Designing a minibinder for a DUF4398 domain-containing protein from Pseudomonas sagittaria

Target sequence: MRVFLAGIAMVLAGCANQRAPSISDDELKAAGAAHVDCVFDSAERFYSDEADPEHIATAAIGACTDQEQRYFYMARDSMIERAGGSLRSMQLADASIERQRLHREEAMRGRLIGMILELRASDGR

Starting binder: MDEELSEEEEELIILIIEFELYLEFYIDIFKKAVKYLFRKNKGSGDKEEAYKKAIKELKKGIDELIEDFEKKLKEIIKKIKKKKK

Modelled complex:
């Protein structure tokens, strides 16, 4: 535990010492929020009480590819720069981005389907 | 820290950033859930129940994230210990 915490502190201190990467933390957070906003706002626009909820969610996710790409380009660059920029760090970052893209899509799809079904349940029930 | 990092240090940095990005993602989703609830349940008693549901889902997501993060962290620490021998 103590060696573990000391190791984390050293790595975190290294990351903190590189606080001025080419992409600021605020810009990255804003891009991530913009992607989520785009997806959820699109699902509201596409809402129908008859269409398959999964089709609505898929369309909403697909409508926001530009925001998704912008976010993940920024996230990838931030990861590579903070991890030292080696070939291995690029490989690790690419794997992490792929995991995150799949996870975000799955999580948003599930949340969107739930939101759509809640809206239908309230529409005259 | 322009110096070369060990393989395990690179893995740890990537894991920490991934964890930070997942935290921000769940916060963003929670904000949308709250915004939706305010639109739908203006001044109704159902507002409290809906807000409790949104908080419960956020806690579940963060708890799962923390469990996964701890598991991966322990694996990296094991690698570091093996290499030092």
């Amino acid at each position: 535990m103590r060696v573990f915490l000391a190791g984390i502190a050293m790595v975190l201190a290294g990351c903190a010492n590189q606080r001025a990467p080419s992409i600021s933390d605020d810009e990255l957070k804003a891009a991530g929020a913009a992607h989520v906003d785009c997806v959820f706002d699109s699902a509201e626009r596409f809402y129908s009480d008859e269409a398959d909820p999964e089709h609505i969610a898929t369309a909403a996710i697909g409508a926001c590819t530009d925001q998704e790409q912008r976010y993940f380009y920024m996230a990838r660059d931030s990861m590579i720069e903070r991890a030292g920029g080696s070939l291995r760090s690029m490989q690790l970052a690419d794997a992490s981005i792929e995991r995150q893209r799949l996870h975000r899509e799955e999580a948003m799809r599930g949340r969107l389907i739930g939101m759509i079904l809640e809206l239908r349940a309230s529409d005259g029930r | 820290m322009d110096e070369e990092l060990s393989e395990e240090e690179e893995e740890l940095i990537i894991l920490i950033i991934e964890f930070e990005l997942y935290l921000e993602f769940y916060i963003d989703i929670f904000k949308k859930a709250v915004k939706y609830l305010f639109r739908k349940n203006k001044g109704s008693g159902d507002k409290e129940e809906a807000y409790k549901k949104a908080i419960k889902e956020l806690k579940k997501g963060i708890d799962e994230l923390i469990e996964d993060f701890e598991k991966k962290l322990k694996e990296i620490i094991k690698k570091i210990k093996k290499k030092k021998k």

All structures and binding effects here come from computation, not measurement.

Trial 1. In the starting binder, Glu20 forms a salt bridge with the target's Arg82, Glu57 forms one with its Arg111, and Phe25 lies against its Val36, Arg104, Ala107 and Met108. If we change glutamate 20 to glycine, phenylalanine 25 to tyrosine and glutamate 57 to aspartate, do we lose affinity?

Result: Yes, predicted affinity falls, and we keep the starting design. Tyr25 retains the packing and adds hydrogen bonds to the target backbone, and Asp57 retains its bridge. Gly20 loses contact and, since glycine favors flexibility, may weaken the helix.

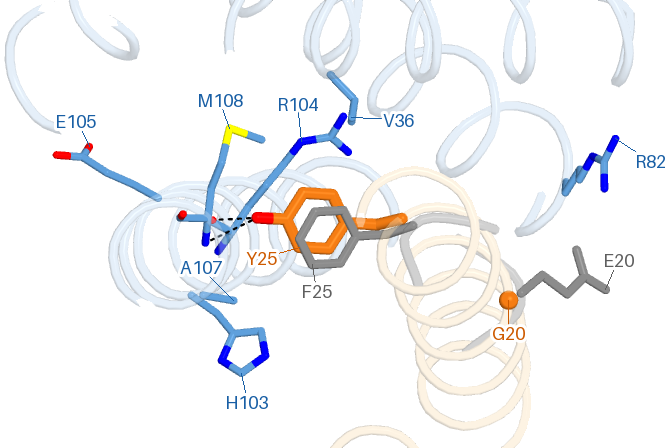
Phenylalanine 25 to tyrosine and glutamate 20 to glycine near target Val36, Arg82, Arg104 and Met108, with old side chains gray, new ones orange and target residues blue. These views use one predicted model apiece and draw its polar contacts as dashes; a bond that most other predictions lack is treated as absent in the text.

Trial 2. The binder's Glu10 hydrogen-bonds to target Ser86, Leu21 touches target Leu28 and Gln100, and Lys32 rests on target Phe40 while pairing with Asp37 and Asp41. If I introduce glutamate 10 to lysine, leucine 21 to asparagine and lysine 32 to methionine, does binding go down?

Result: No, predicted binding goes up, and all three replacements carry forward in the best design so far. Lys10 keeps the hydrogen bond and leans on target Arg88, while Asn21 hydrogen-bonds to Gln100. Met32 gives up both salt bridges but still covers Asp37 and Phe40. A nonpolar chain may suit that aromatic neighbor, though we cannot apportion the credit.

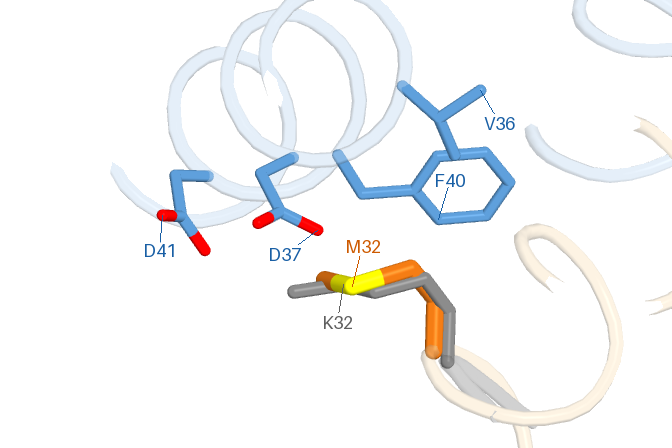
Lysine 32 to methionine beside target Val36, Asp37, Phe40 and Asp41.

Trial 3. The binder's Ile14 nestles among target Met79, Ala83, Leu92 and Ala93, Tyr26 hydrogen-bonds to target His103, and Lys53 pairs with target Glu118. What is your verdict on isoleucine 14 to valine, tyrosine 26 to histidine and lysine 53 to histidine: help, hindrance or neither?

Result: Neither, by prediction, so we adopt none. Val14 still reaches Met79 and Leu92, His26 preserves the hydrogen bond, and His53 loses contact. The nonpolar patch seems to tolerate a slightly smaller side chain.

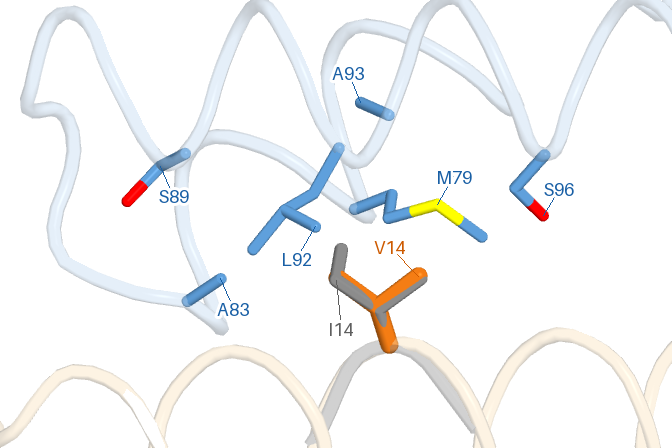
Isoleucine 14 to valine among target Met79, Ala83, Leu92 and Ala93.

Trial 4. Next to Ile14 in that patch, the binder's Ile13 touches target Ile8, Arg82 and Ala83. Farther along, Ile29 meets target Phe40 and Arg111. Can a variant with isoleucine 13 to glutamate, isoleucine 14 to phenylalanine and isoleucine 29 to glutamate out-bind the best design so far?

Result: No, it is predicted to fall short. Glu13 and Glu29 form bridges with Arg82 and Arg111, and Phe14 additionally reaches target Ser89, but the binder shifts and loses packing against Arg88. The ring may be too bulky, or charges near nonpolar surfaces may cost more than their bridges repay.

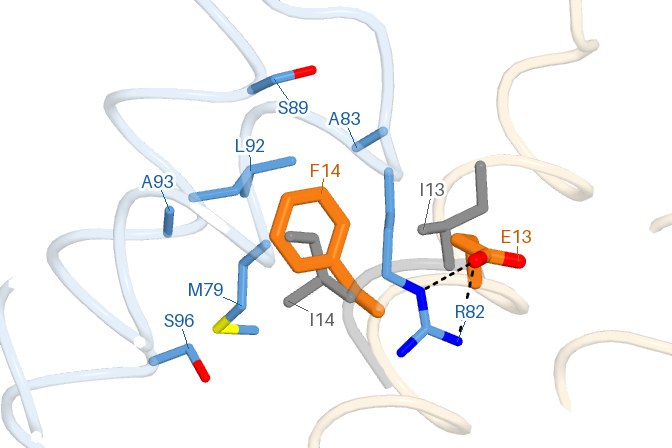
Isoleucine 14 to phenylalanine and isoleucine 13 to glutamate near target Met79, Arg82, Ala83 and Leu92.

Trial 5. The binder's Phe25 spans target Val36, Arg104, Ala107 and Met108, Arg39 pairs with target Glu44, and Phe69 has no stable contact. Do we lose affinity with phenylalanine 25 to glutamine, arginine 39 to asparagine and phenylalanine 69 to tyrosine?

Result: Yes, computed affinity falls. Gln25 touches only Arg104, Asn39 offers Glu44 a neutral hydrogen bond, and Tyr69 stays off the target. The binder also moves. Lost packing and a lost charge pair are both plausible causes.

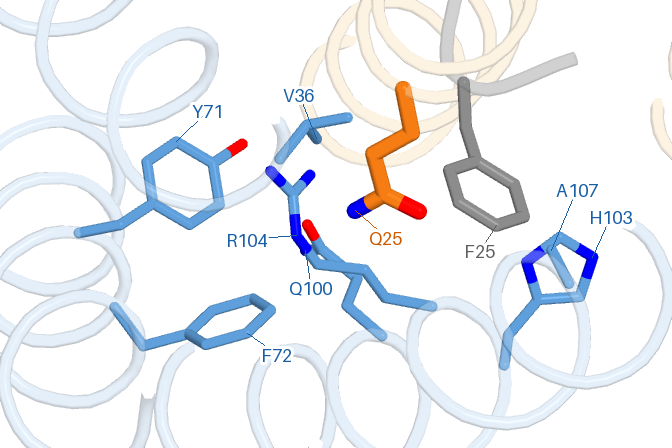
Phenylalanine 25 to glutamine near target Val36, Arg104 and Ala107.

Trial 6. The binder's Glu7 pairs with target Arg88, and Tyr22 lies on target Gln100 and His103. Tyr36 touches target Phe40, Glu44 and Met115, hydrogen-bonding to Glu44 and nearby backbone. If I introduce glutamate 7 to glutamine, tyrosine 22 to arginine and tyrosine 36 to leucine, does binding drop?

Result: No, it holds steady in the model, and our design stays unchanged. Gln7 and Arg22 merely graze their partners, while Leu36 keeps Phe40 and Met115. The lost polar bonds may be worth little because water can replace them.

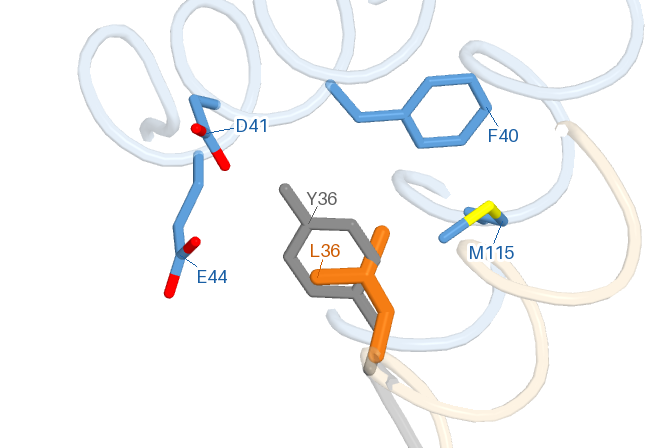
Tyrosine 36 to leucine beside target Phe40, Glu44 and Met115.

Trial 7. The binder's Leu12 touches target Phe4, Arg39 pairs with target Glu44, and Phe69 makes no lasting contact. Would you call leucine 12 to valine, arginine 39 to phenylalanine and phenylalanine 69 to valine a help, a hindrance or neither?

Result: A predicted hindrance. None of the new side chains holds the target, and the binder shifts. Losing the Glu44 bridge is again a suspect, although position 69 has also changed again and could affect the binder's own fold.

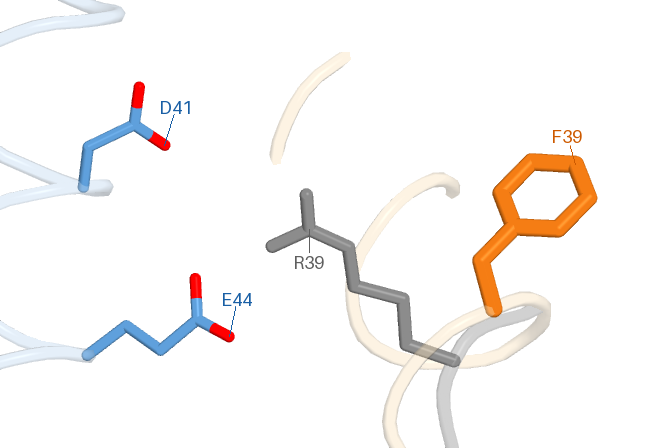
Arginine 39 to phenylalanine near target Asp41 and Glu44.

Trial 8. The binder's Glu18 hydrogen-bonds to target Ser96, pairs with Arg99 and touches Gln100. Tyr26 bonds to target His103, and Arg39 to target Glu44. Can glutamate 18 to glutamine, tyrosine 26 to phenylalanine and arginine 39 to alanine beat the best design so far?

Result: No, the variant falls short in the prediction. Gln18 hydrogen-bonds to Ser96 and Arg99 but lacks the charge, Phe26 only rests against His103, and Ala39 loses contact. Removing two salt bridges together probably contributes.

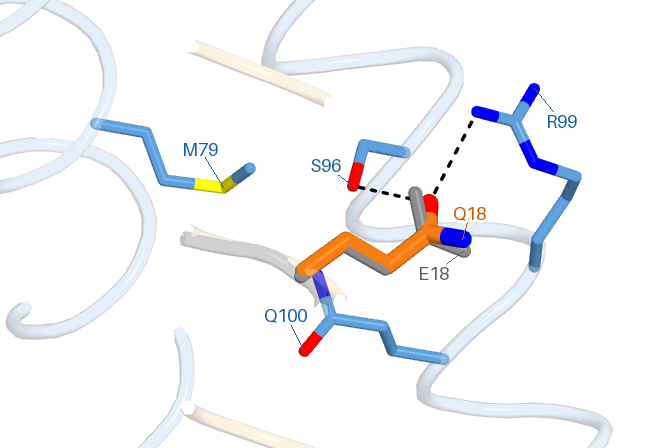
Glutamate 18 to glutamine beside target Ser96, Arg99 and Gln100.

Trial 9. The binder's Glu20 pairs with target Arg82, Tyr22 covers target Gln100 and His103, and Ala33 just brushes target Arg111. If we make glutamate 20 to serine, tyrosine 22 to arginine and alanine 33 to serine, do we lose affinity?

Result: No, modelled affinity is kept, though nothing carries forward. Ser20 leaves the target, Arg22 scarcely touches it, and Ser33 hydrogen-bonds to Arg111. The Arg82 bridge looks dispensable, unless that new bond compensates.

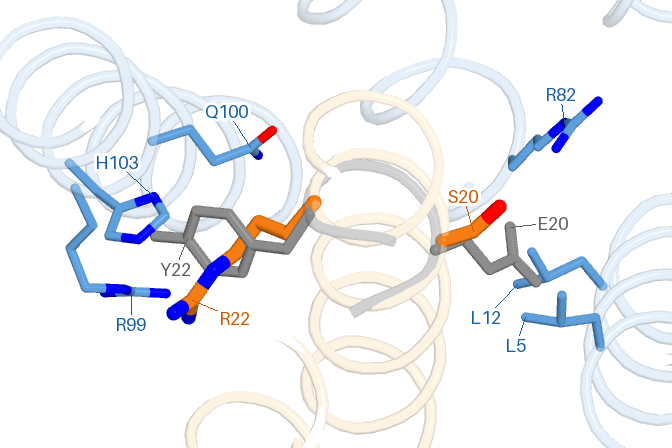
Tyrosine 22 to arginine and glutamate 20 to serine near target Arg82, Gln100 and His103.

Trial 10. The binder's Glu7 pairs with target Arg88, Tyr22 meets target Gln100 and His103, and Phe25 covers the target patch around Val36 and Met108. Does binding go down with glutamate 7 to serine, tyrosine 22 to alanine and phenylalanine 25 to asparagine?

Result: No, predicted binding holds steady, and we keep our design. Ser7 hydrogen-bonds to Arg88, Ala22 loses contact, and Asn25 bonds to target Arg104. The binder shifts, bringing its Tyr26 and Ile29 onto target Ala107, which may offset the missing ring. So we cannot blame trial 5 simply on losing Phe25.

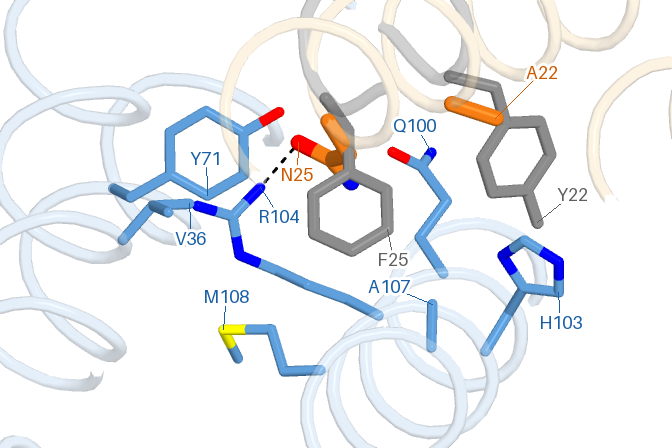
Phenylalanine 25 to asparagine and tyrosine 22 to alanine near target Val36, Gln100, His103 and Arg104.

Trial 11. The binder's Ile16 touches target Leu5, Glu18 engages target Ser96, Arg99 and Gln100, and Asp28 rests on target Ala33 and Val36, bonding to the Ala33 backbone. Do isoleucine 16 to threonine, glutamate 18 to arginine and aspartate 28 to leucine help, hinder or do neither?

Result: They hinder predicted binding. Thr16 loses contact, and Leu28 keeps the packing without the hydrogen bond. Arg18 puts a positive charge beside Arg99, and turning attraction into repulsion is a likely contributor.

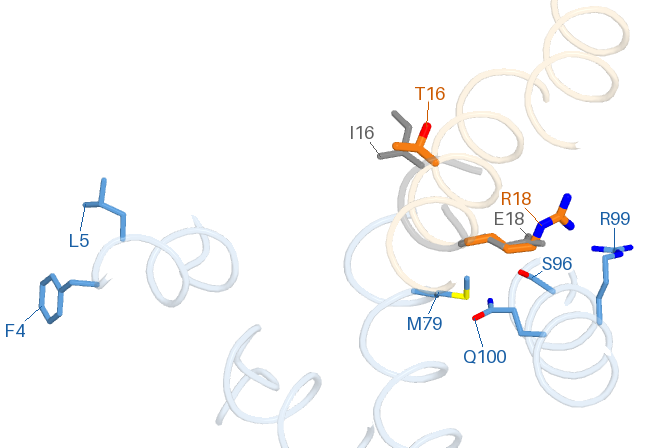
Glutamate 18 to arginine and isoleucine 16 to threonine near target Leu5, Ser96, Arg99 and Gln100.

Trial 12. The binder's Met1 grazes target Asn17, Met32 lies on target Asp37 and Phe40, and Tyr36 packs and hydrogen-bonds around target Phe40, Glu44 and Met115. Can methionine 1 to leucine, methionine 32 to glutamine and tyrosine 36 to phenylalanine out-bind the best design so far?

Result: No, the prediction is a tie, so we set them aside. Leu1 makes no stable contact, and Gln32 bonds to Asp37 while staying on Phe40. Phe36 lies against target Met115 and Leu119, perhaps making up in nonpolar contact for its lost hydrogen bonds.

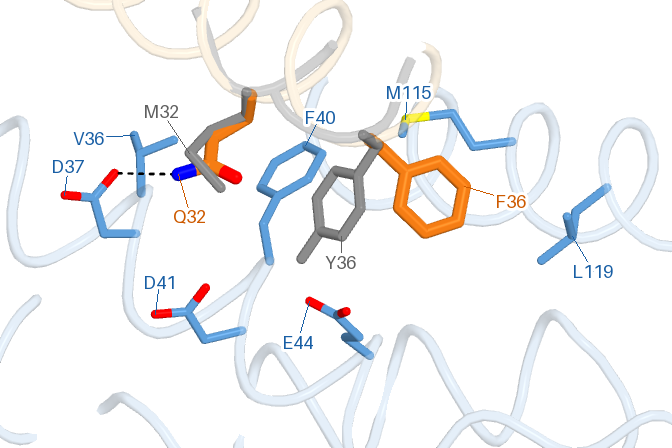
Methionine 32 to glutamine and tyrosine 36 to phenylalanine near target Asp37, Phe40, Met115 and Leu119.

Trial 13. The binder's Glu20 and Lys35 pair with target Arg82 and Asp41 respectively, and Tyr22 covers target Gln100 and His103. Do we lose affinity with glutamate 20 to aspartate, tyrosine 22 to phenylalanine and lysine 35 to arginine?

Result: No, computed affinity is kept, and so is our design. Phe22 and Arg35 reproduce the old contacts. Asp20 loses its bridge and sits near the like charge of target Asp25, again suggesting that the Arg82 pairing matters little.

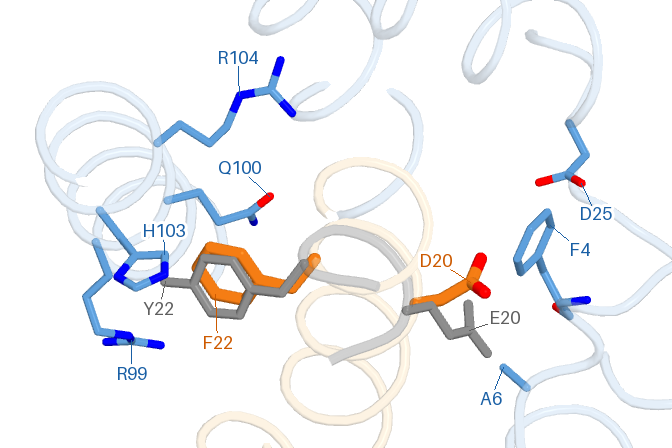
Tyrosine 22 to phenylalanine and glutamate 20 to aspartate near target Asp25, Gln100 and His103.

Trial 14. The binder's Tyr22 lies on target Gln100 and His103, Tyr36 engages target Phe40, Asp41, Glu44 and Met115, and Asn41, in a loop, has no stable contact. If I introduce tyrosine 22 to leucine, tyrosine 36 to phenylalanine and asparagine 41 to alanine, does binding go down?

Result: No, it is predicted to go up, and all three join the best design so far. Leu22 keeps both partners, Ala41 stays off the target, and Phe36 meets Glu44, Met115 and Leu119. The binder's Leu37 now reaches Leu119 too, and its Ile29 reaches target Met108. Closer nonpolar packing may explain the gain, but Phe36 also appeared in a tie, so the credit belongs to the combination.

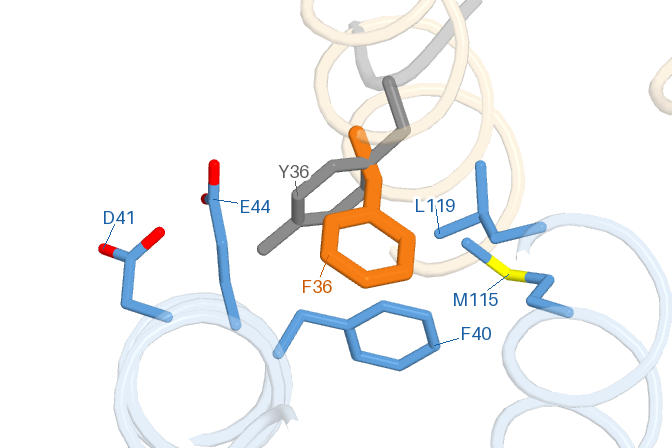
Tyrosine 36 to phenylalanine beside target Glu44, Met115 and Leu119.

Trial 15. The binder's Tyr26 bonds to target His103 and touches Ala107, Ala33 brushes target Phe40, Arg111 and Met115, and Ala50 has no lasting contact. What is your verdict on tyrosine 26 to histidine, alanine 33 to arginine and alanine 50 to leucine?

Result: Neither help nor hindrance is predicted, so none is adopted. His26 keeps the hydrogen bond, Arg33 pairs with target Glu118, and Leu50 stays clear. The new bridge may be offset by the binder's Leu37 losing target Leu119.

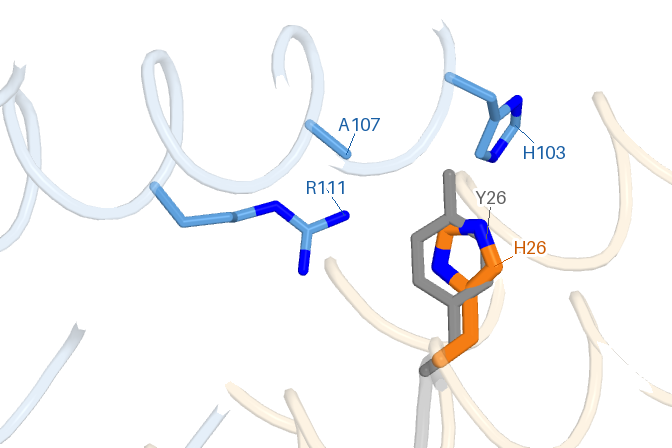
Tyrosine 26 to histidine near target His103, Ala107 and Arg111.

Trial 16. The binder's Asp46 skims target Arg125, Glu57 rests on target Arg111, and Leu65 has no stable contact. Can aspartate 46 to alanine, glutamate 57 to glutamine and leucine 65 to valine out-bind the best design so far?

Result: No, they tie in the model and are dropped. Ala46 loses contact, Gln57 still rests on Arg111, and Val65 grazes target His103. These positions on the binder's second helix seem peripheral.

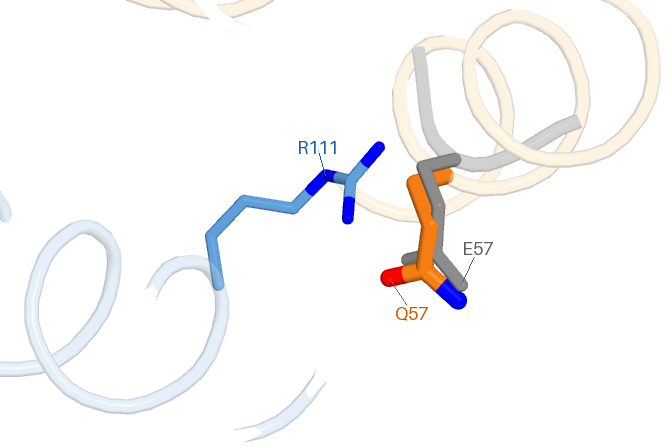
Glutamate 57 to glutamine beside target Arg111.

Trial 17. The binder's Glu7 pairs with target Arg88, Tyr26 engages target His103 and Ala107, and Glu48 makes no lasting contact. If we make glutamate 7 to serine, tyrosine 26 to histidine and glutamate 48 to alanine, do we lose affinity?

Result: No, predicted affinity is kept, and our design stands. Ser7 hydrogen-bonds to Arg88 and His26 to His103, while Ala48 stays away. Smaller polar partners apparently suffice at both sites.

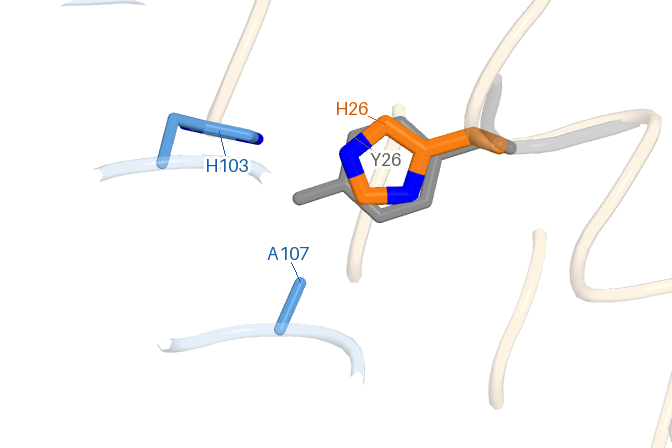
Tyrosine 26 to histidine beside target His103 and Ala107.

Trial 18. The binder's Glu11 touches target Leu92, Ile29 lies on target Phe40 and Met108, and Ala33 brushes target Phe40, Arg111 and Met115. Does binding drop if I introduce glutamate 11 to asparagine, isoleucine 29 to valine and alanine 33 to glutamate?

Result: No, computed binding holds steady, and we adopt none. Asn11 keeps Leu92, Val29 keeps only Phe40, and Glu33 touches Met115 and pairs with Arg111. The added bridge may balance the reduced packing.

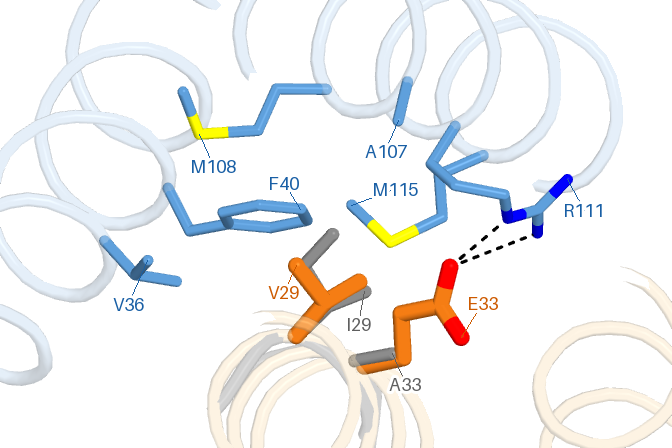
Isoleucine 29 to valine and alanine 33 to glutamate near target Phe40, Met108, Arg111 and Met115.

The best design overall comes from trial 14. It carries Lys10, Asn21, Leu22, Met32, Phe36 and Ala41, has a confidently modelled interface, and is predicted to bind better than the start.

Final binder: MDEELSEEEKELIILIIEFENLLEFYIDIFKMAVKFLFRKAKGSGDKEEAYKKAIKELKKGIDELIEDFEKKLKEIIKKIKKKKK

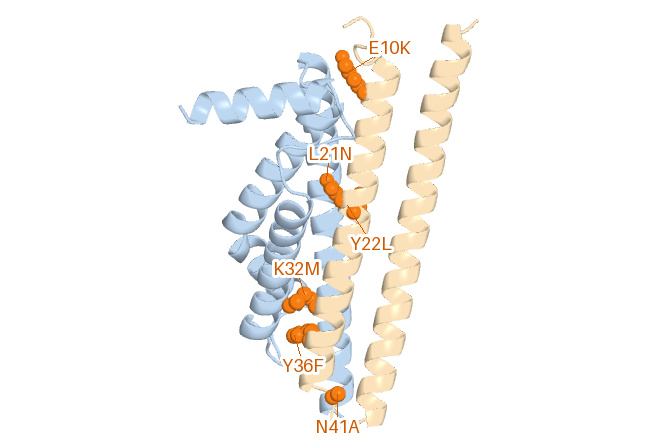
The whole final complex, with the target pale blue, the binder pale orange and side chains that differ from the start as orange spheres.

What does this target want? Remembering that every replacement was tested with others, the predictions favor one long binder helix laying nonpolar side chains along the target's helices. That means isoleucine or valine at binder position 14 against target Met79 and Leu92, and likewise at 29 against Phe40. The best design adds Ile13 on target Ala83, Phe25 over Val36 and Met108, Met32 on Phe40, and Phe36 and Leu37 on Met115 and Leu119, though positions 25 and 32 also accepted polar side chains.

The predictions also favor two charges: binder Glu18 facing target Arg99, and binder Arg39 facing target Glu44. Every variant replacing either fared worse. A hydrogen-bonding ring suits binder position 26 opposite target His103, while positions 7, 22 and 33 are permissive. The choices to avoid, on these predictions, are a positive charge at 18, glycine at 20, and acids at 13 and 29 combined with a bulky ring at 14. Extra salt bridges did not by themselves guarantee better predicted binding.